Nanobody substitutions at the interface with VapC

The target is the tRNA(fMet)-specific endonuclease VapC from Eubacteriales: MKSNYICLDTSVFVKVLVEEEDSDKATSLMKNIIQSGQLIVLPSFAWAEVGTVLRKKRRRKELAIQEADDFWLEFRQFPGVEYLSDELLMDRAWKISRYFDMPTLYDAAFLAVAEIVKERTGEICEFWTADQRLVDQLNGRKDYVRWLKE

The starting nanobody, numbered sequentially along its chain, is: DVQLVESGGGLVQPGGSLRLSCAASGRRFSLLTMGWFRQAPGKEREFIGAISWLSGWTYYAVSEKGRFTISRDNSKNTLYLQMNSLRPEDTAVYYCAASKHVRLLREEEYYDYWGQGTLVTVSS

A model of the two together, with the target as the first chain:
């Protein structure tokens, strides 16, 4: 049975907007999310991560000015996102980052979202990422994590 | 696998209004970015506006200045273009187009499916 909830790494959402390696897989995933009526749950800072990626690509001239603006509007106007923001998220992210010895909390916060959503709803919340280094670092110890390439 | 058929073109007086329709058949209409383009005699085809499959947001060419409105009805698999305050310069063949992508929605090269077009003539 498909869950009502899913969590996406910034790398995956960006691949829907910008043509990159595995964009076809990211686009297929997004179309499935929409068709299934799934809600994308993200940490509250995720909009800043998406925006930062688009800004960096514009500054490197990988995107035209209008493209970056259009992609920002696509993200901002997409109705299928909800942001999770509470202290349980912060503490869970801290524990995850410490367990895997992560250099920052950003990846751990996405993992924490998936875990808290499952705890609150009883539904598995998959976390999809295109970041091979993160997948390797987790070493299969988080069974809700999905690698976009697989 | 997607077929697009425009209708609603014709002769209209300057200052008038006209609503074009684009009936889509085939695959899932709601998962396509849908756009309108036009081509006046002797000119290149130009973007009018589009509605994205991802956000549902409607984008317009800067030059249109609010005279045109795009909408869609997913239950009827139909895209609409409402044109108001028409001018002789709006005389063109109007095309409906569809894309599987959200990228470069303003660029005709990225649209995968095209209708045959419908002629709009604005003349007194």
């Amino acid at each position: 049975m498909k869950s009502n909830y899913i969590c996406l790494d910034t790398s995956v959402f960006v691949k829907v907007l910008v043509e990159e390696e595995d964009s076809d897989k990211a686009t297929s995933l997004m179309k499935n999310i929409i068709q299934s009526g799934q809600l994308i749950v993200l940490p509250s800072f995720a909009w800043a991560e998406v925006g930062t990626v688009l800004r960096k690509k514009r500054r490197r001239k990988e995107l035209a000015i209008q493209e970056a603006d259009d992609f920002w509007l696509e993200f901002r106007q997409f109705p299928g996102v909800e942001y999770l923001s509470d202290e349980l998220l912060m503490d869970r992210a801290w524990k995850i980052s410490r367990y895997f010895d992560m250099p920052t909390l950003y990846d751990a916060a996405f993992l924490a979202v998936a875990e808290i959503v499952k705890e609150r709803t009883g539904e598995i919340c998959e976390f999809w990422t295109a970041d091979q280094r993160l997948v390797d670092q987790l070493n299969g110890r988080k069974d809700y994590v999905r690698w976009l390439k697989e | 696998d997607v077929q697009l058929v425009e209708s609603g073109g014709g002769l209209v007086q300057p200052g008038g209004s006209l609503r074009l329709s684009c009936a889509a058949s085939g695959r899932r209409f709601s998962l396509l970015t849908m756009g309108w383009f036009r081509q006046a005699p002797g000119k290149e085809r130009e973007f009018i506006g589009a509605i994205s499959w991802l956000s549902g947001w409607t984008y317009y060419a800067v030059s249109e200045k609010g005279r045109f409105t795009i909408s869609r009805d997913n239950s009827k698999n139909t895209l609409y273009l409402q044109m108001n305050s028409l001018r002789p310069e709006d005389t063109a063949v109007y095309y409906c187009a569809a894309s599987k992508h959200v990228r470069l929605l303003r660029e005709e090269e990225y649209y995968d499916y095209w209708g045959q077009g419908t002629l709009v003539t604005v003349s007194s």

Every effect described rests on how a model scores a predicted interface, so structures and outcomes alike are computed, not measured.

1. S52K replaces a CDR2 serine that hydrogen bonds to the target's Glu74. The substitution is predicted to be very harmful, and the starting design remains the baseline. The model cannot place the variant with confidence. Lysine could in principle pair with glutamate, but it is probably too long for a site where serine already reaches its partner.

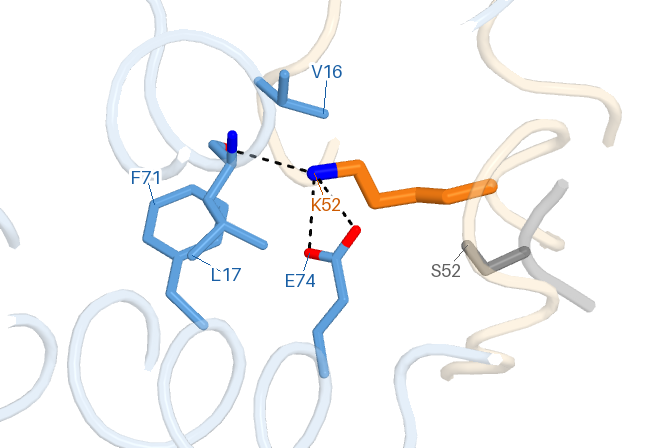
S52K beside target Val16, Leu17, Phe71 and Glu74, with the old side chain in gray, the new one in orange and target residues in blue. Only one of the repeated predictions is pictured each time, with dashes for its possible hydrogen bonds; the description keeps to bonds found in a majority of the models.

2. S52N exchanges the same serine, with its bond to target Glu74, for a neutral amide. By the model, this variant is far less likely to bind, and it is set aside. No reliable complex emerges. Asparagine can also donate a hydrogen bond, so size or geometry seems to be the obstacle.

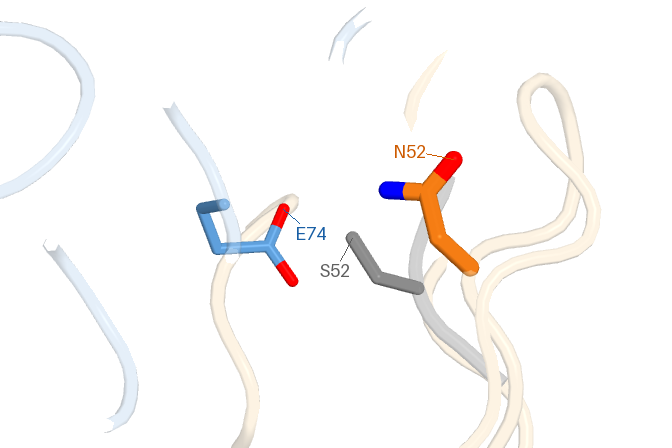
S52N overlaid on the baseline pose, next to target Glu74.

3. R28G+S55T removes a CDR1 arginine resting against target Gln35 and adds a methyl group at Ser55, which hydrogen bonds to target Glu74 through both backbone and side chain and touches Gln77. The pair is predicted to be severely damaging and is dropped. Its placement is uncertain. Threonine may crowd the bonds to Glu74, or glycine may loosen CDR1.

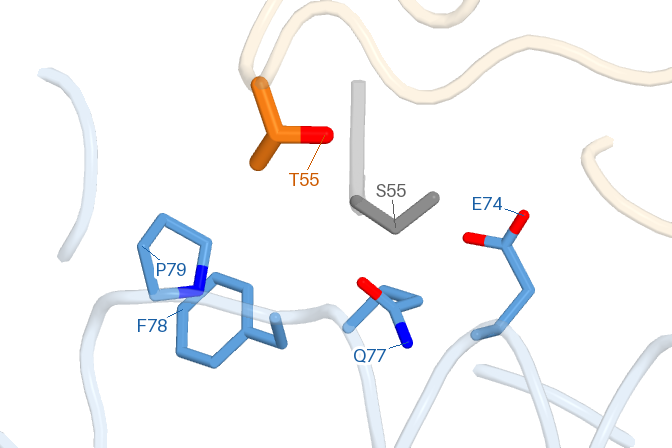
S55T on the baseline pose, with target Glu74, Gln77, Phe78 and Pro79.

4. L54I+R103K alters two loops. The binder's Leu54 lies against target Met30 and Phe78, while its Arg103 bonds to the target's Val16 backbone, touches Leu17, Val18 and Phe71, and forms a salt bridge with Glu19. The variant is far inferior by the score, so the baseline stands. No dependable pose shows why. Lysine keeps the charge but lacks arginine's flat, hydrogen-bonding guanidinium group, and isoleucine branches closer to the backbone; either difference could matter.

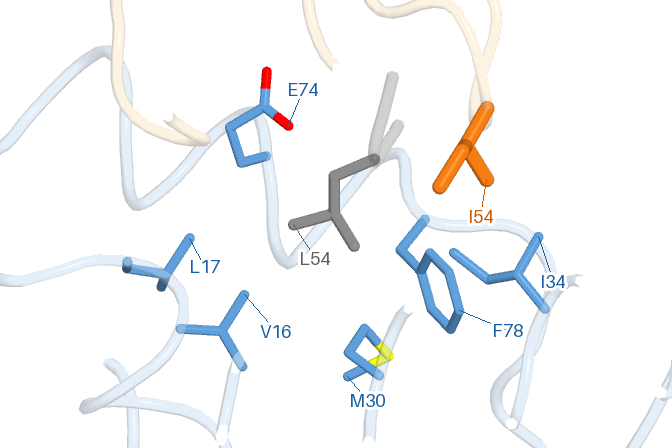
L54I superimposed on the baseline pose, among target residues including Met30, Ile34 and Phe78.

5. R28T+R106P replaces two binder arginines: Arg28, beside target Gln35, and Arg106, which touches target Gln66 and pairs with Asp70. The model finds binding much less likely, and neither substitution is kept. The docking is unresolved, but proline cannot form the salt bridge and may also distort CDR3.

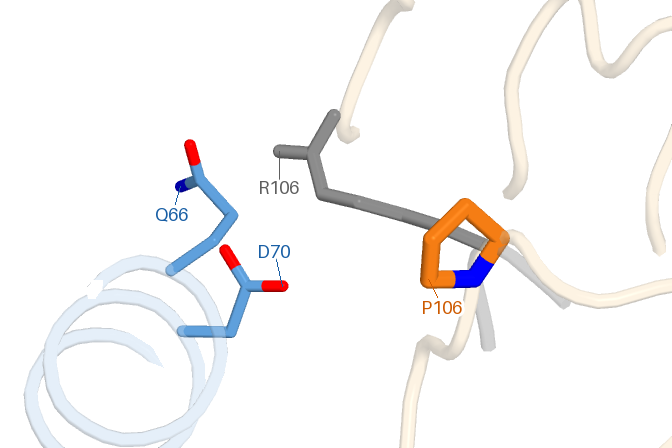
R106P laid onto the baseline pose, facing target Gln66 and Asp70.

6. L31H+R106K changes the CDR1 leucine that leans on target Gln35, along with the arginine that meets target Gln66 and Asp70. This combination is predicted to be highly damaging and is discarded without a trustworthy pose. Histidine may fit poorly in place of an aliphatic side chain, or lysine may not reproduce arginine's geometry at Asp70.

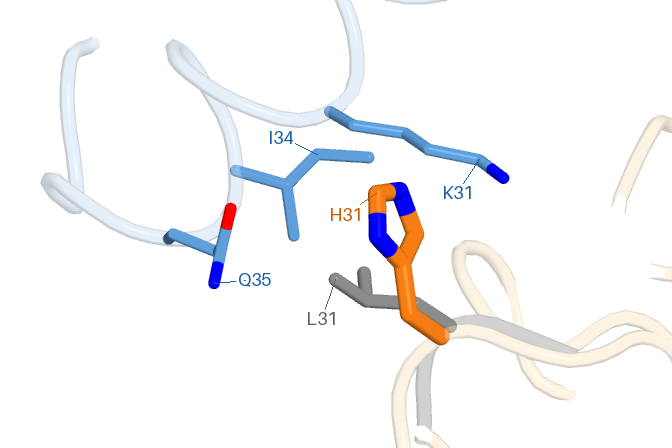
L31H on the baseline pose, near target Lys31, Ile34 and Gln35.

7. S30I+L31V+L104G alters the binder's Ser30, which has no stable target contact, its Leu31, against target Gln35, and its Leu104, against target Glu67. The variant is inferior by the score and is not adopted. Its orientation on the target is unclear. Valine's shorter reach could contribute, but the three effects cannot be separated.

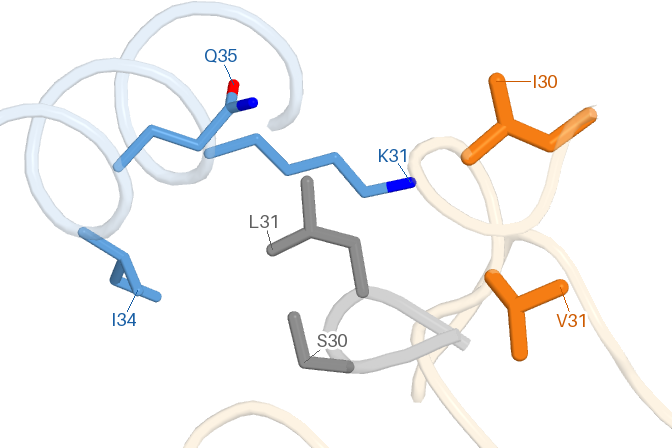
S30I+L31V overlaid on the baseline pose, with target Lys31, Ile34 and Gln35.

8. S52T keeps the hydroxyl with which the binder's Ser52 bonds to target Glu74 and adds a methyl group. The prediction is that this is very harmful, so serine stays. The model again settles on no convincing complex. Lysine, asparagine and threonine are all larger than serine and all fare badly, which suggests there is little spare room here.

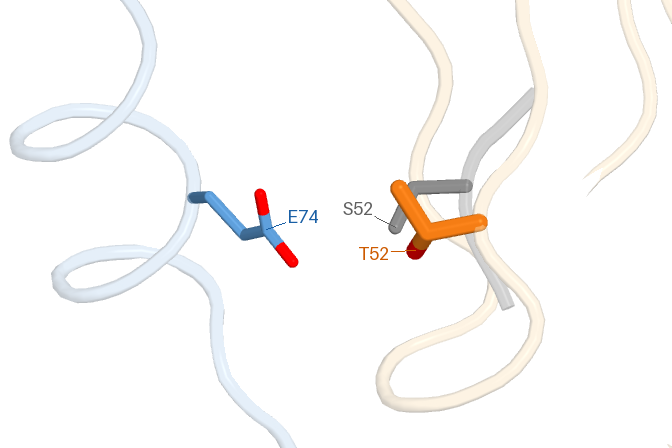
S52T next to target Glu74.

9. K100D reverses the charge of a CDR3 residue whose backbone hydrogen bonds to target Lys31. The substitution is predicted to be helpful, and this variant becomes the baseline. Asp100 keeps the backbone bond and adds a salt bridge to Lys31, although the binder's Arg103 loses contact with target Leu17. The likely reason for the gain is that an attractive pair replaces two neighbouring positive charges.

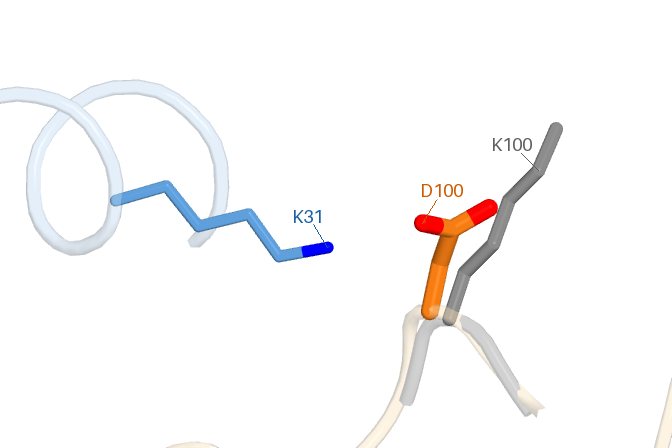
K100D beside target Lys31.

10. R28T+L54I replaces the binder's Arg28, which now both touches and hydrogen bonds to target Gln35, and its Leu54, against target Met30 and Phe78. Binding is less likely by the model, and the baseline is unchanged. Thr28 makes no lasting contact, while Ile54 keeps both hydrophobic partners. The binder's Arg106 gains packing against target Asp70, but its Leu31 and Tyr59 each lose a hydrogen bond and its Ser55 loses packing against target Glu74. Isoleucine may shift CDR2, though the change at position 28 could also contribute.

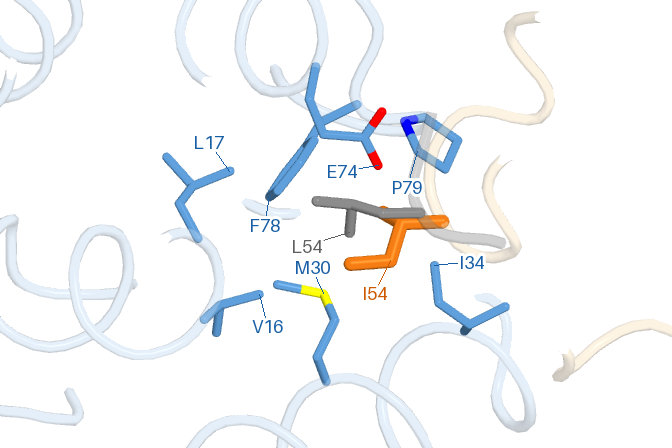
L54I among target residues including Met30, Ile34, Glu74 and Phe78.

11. R28F+D100E+R106N removes the arginine bonded to target Gln35, lengthens the acid paired with target Lys31, and neutralizes the partner of target Asp70. The set is predicted to be severely harmful and goes no further. No credible pose results. Losing the salt bridge to Asp70 is a plausible cause, and whether Glu100 alone would be tolerated remains open.

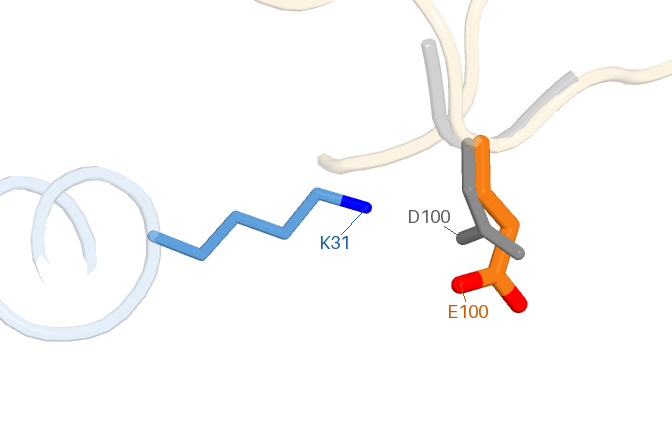
D100E beside target Lys31.

12. L31I+S55G+L104G changes a residue in each binder loop. Leu31 makes a backbone hydrogen bond to target Lys31, Ser55 engages target Glu74 and Gln77, and Leu104 touches target Glu67. By the score the variant is greatly inferior, and it is rejected. The model cannot position it reliably. Gly55 lacks the hydroxyl that bonds to Glu74, and two new glycines may make the loops too flexible.

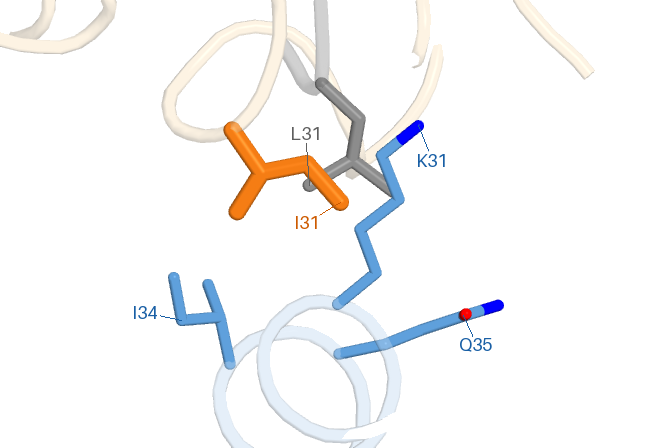
L31I near target Lys31, Ile34 and Gln35.

13. S52D+L54V puts an acid in place of the serine bonded to target Glu74 and shortens the leucine against target Met30 and Phe78. The pair is predicted to be very damaging, leaving the baseline in place. With no secure pose, the explanation is an inference: Asp52 would repel Glu74, and valine may underfill the hydrophobic patch.

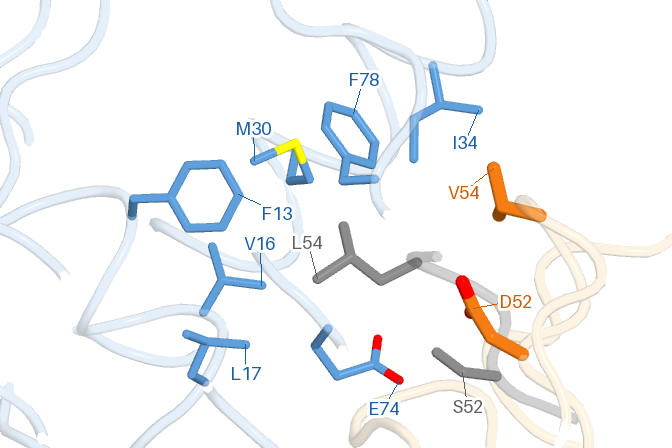
S52D+L54V on the baseline pose, with target residues including Met30, Glu74 and Phe78.

14. L104G+E108P+Y110R reworks CDR3, where Leu104 touches target Glu67 and neither Glu108 nor Tyr110 has a steady target partner. The variant is predicted to be strongly advantageous, and all three substitutions are carried forward. Gly104 and Pro108 make no stable contact, and Arg110 only grazes Glu67. Elsewhere, the binder's Trp53 gains contact with target Val16, and its Arg28 loses the hydrogen bond to target Gln35. These contacts do not explain so large a gain. A better loop shape or more positive charge near an acidic surface might, but no single substitution can be credited.

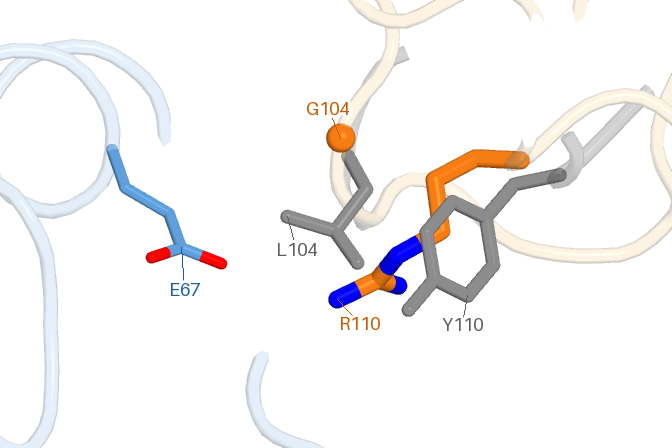
L104G+Y110R around target Glu67.

15. L31I+W57T+L105Y replaces the binder's Leu31, against target Lys31 and Gln35, its Trp57, against target Leu73 and Gln77, and its Leu105, which just brushes target Asp70. The model rates this variant less likely to bind than the new baseline, so it is dropped. Ile31 preserves the leucine's contacts and Tyr105 gains a hydrogen bond to Asp70, but Thr57 reaches only Leu73. The binder's Arg110 pairs with target Glu19, while its Arg27 comes close to the like charge of target Lys31. That repulsion and the lost Gln77 contact may outweigh the new bonds.

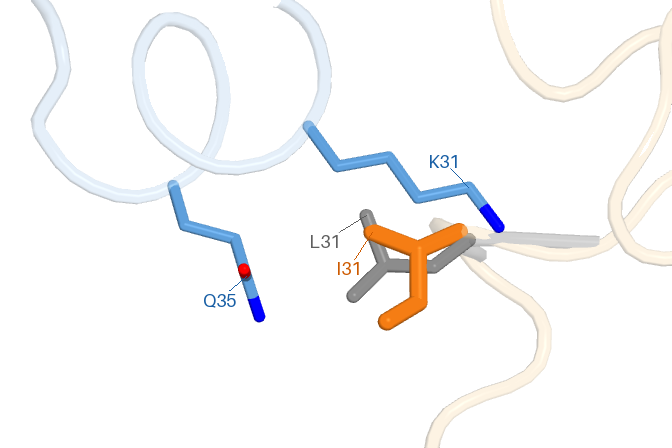
L31I with target Lys31 and Gln35.

16. W53H+Y59N+R103Y changes three extensively engaged binder residues. Trp53 lies against target Val16, Thr27, Met30, Lys31 and Ile34. Tyr59 touches target Leu73 and bonds to Glu74 and the Asp70 backbone, and Arg103 spans target Val16 to Glu19 as well as Phe71. The result is far inferior by the score and is not retained. No clear binding mode remains. The smaller residues at 53 and 59 probably give up packing, and tyrosine is unlikely to mimic arginine's polar contacts.

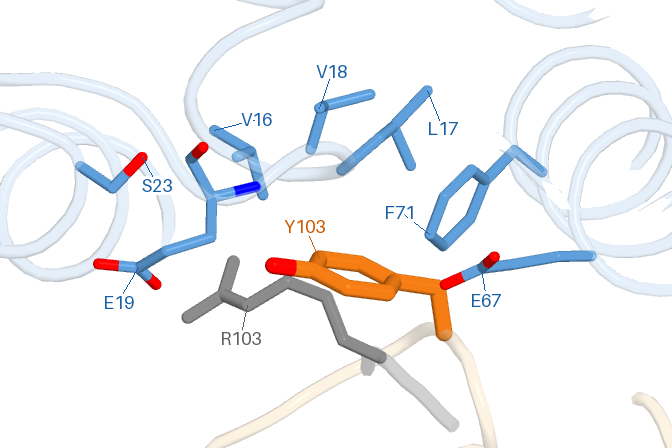
R103Y overlaid on the baseline pose, with target residues including Val16, Leu17, Val18, Glu19 and Phe71.

17. R28T+W57H replaces the binder's Arg28, which by now has no consistent target contact, and its Trp57, against target Leu73 and Gln77. The pair is predicted to be helpful and enters the baseline. His57 keeps both contacts and adds a hydrogen bond to Gln77, while Thr28 only skims target Gln35. The binder's Leu31 gains contact with target Ile34, and its Leu54 loses one with target Val16. The new hydrogen bond is a plausible source of the gain, although W57H is not tested alone.

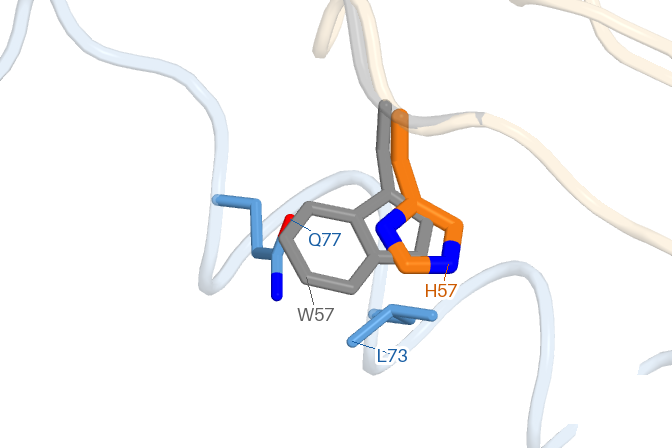
W57H beside target Leu73 and Gln77.

18. R103P+L105D replaces the arginine that bonds to the target's Val16 backbone and lies along Leu17, Val18, Glu19 and Phe71, together with a leucine in marginal contact with target Glu74. The variant is predicted to be harmful, and the baseline holds. Pro103 makes only glancing contact with Phe71 and Glu74, and Asp105 sits near the target's negatively charged Glu67. Lost packing and charge repulsion probably both play a part.

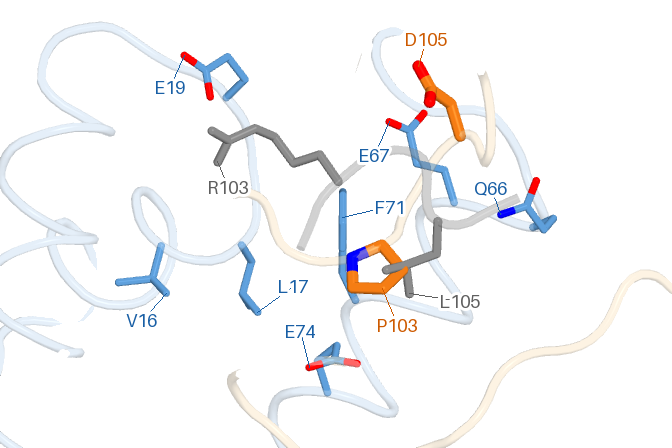
R103P+L105D among target residues including Val16, Glu19, Glu67, Phe71 and Glu74.

The best design overall is variant 17, which carries R28T+W57H+K100D+L104G+E108P+Y110R. It has a confidently modelled interface and is, by the model, far more likely to bind than the starting nanobody.

Its sequence is: DVQLVESGGGLVQPGGSLRLSCAASGRTFSLLTMGWFRQAPGKEREFIGAISWLSGHTYYAVSEKGRFTISRDNSKNTLYLQMNSLRPEDTAVYYCAASDHVRGLREPERYDYWGQGTLVTVSS

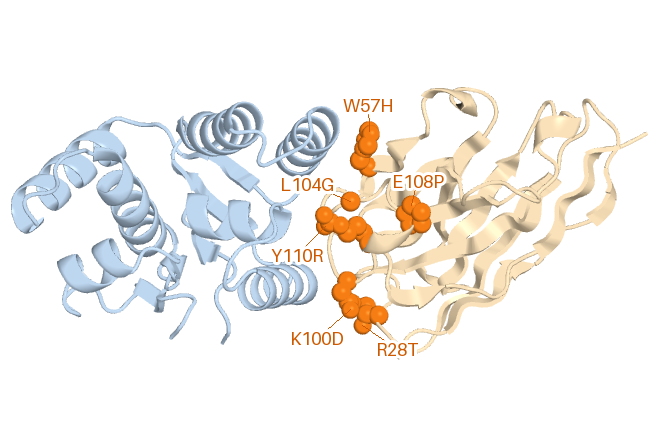
The whole final complex, with the target in pale blue, the binder in pale orange and side chains that differ from the start as orange spheres.

The predictions favor a binder whose CDR2 surrounds target Glu74 with hydroxyl groups from Ser52, Ser55 and Tyr59. The evidence is clearest for Ser52, where even threonine is predicted to be very damaging. Next to this polar cluster, the binder's Trp53 and Leu54 supply hydrophobic bulk against target Met30, Ile34 and Phe78. Position 57 appears to suit a ring that can cover target Leu73 and hydrogen bond to Gln77. In CDR1, Leu31 rests on the target helix bearing Lys31, Ile34 and Gln35, whereas arginine at 28 is dispensable in the final design.

In CDR3, the predictions favor complementary charges: aspartate at 100 for target Lys31 and arginine at 106 for target Asp70. The binder's Val102 touches target Leu17, and its Arg103 lies along target Val16 to Glu19. Gly104, Pro108 and Arg110 are favored as a set, despite making little direct contact.

The changes to avoid, by the model, are larger side chains at binder position 52 and like charges near target Lys31, Glu67 or Glu74. Every variant that replaces the binder's Leu31, Trp53, Leu54, Ser55, Tyr59, Arg103 or Arg106 is also inferior by the score, but those substitutions come only in combinations, so their individual costs remain uncertain.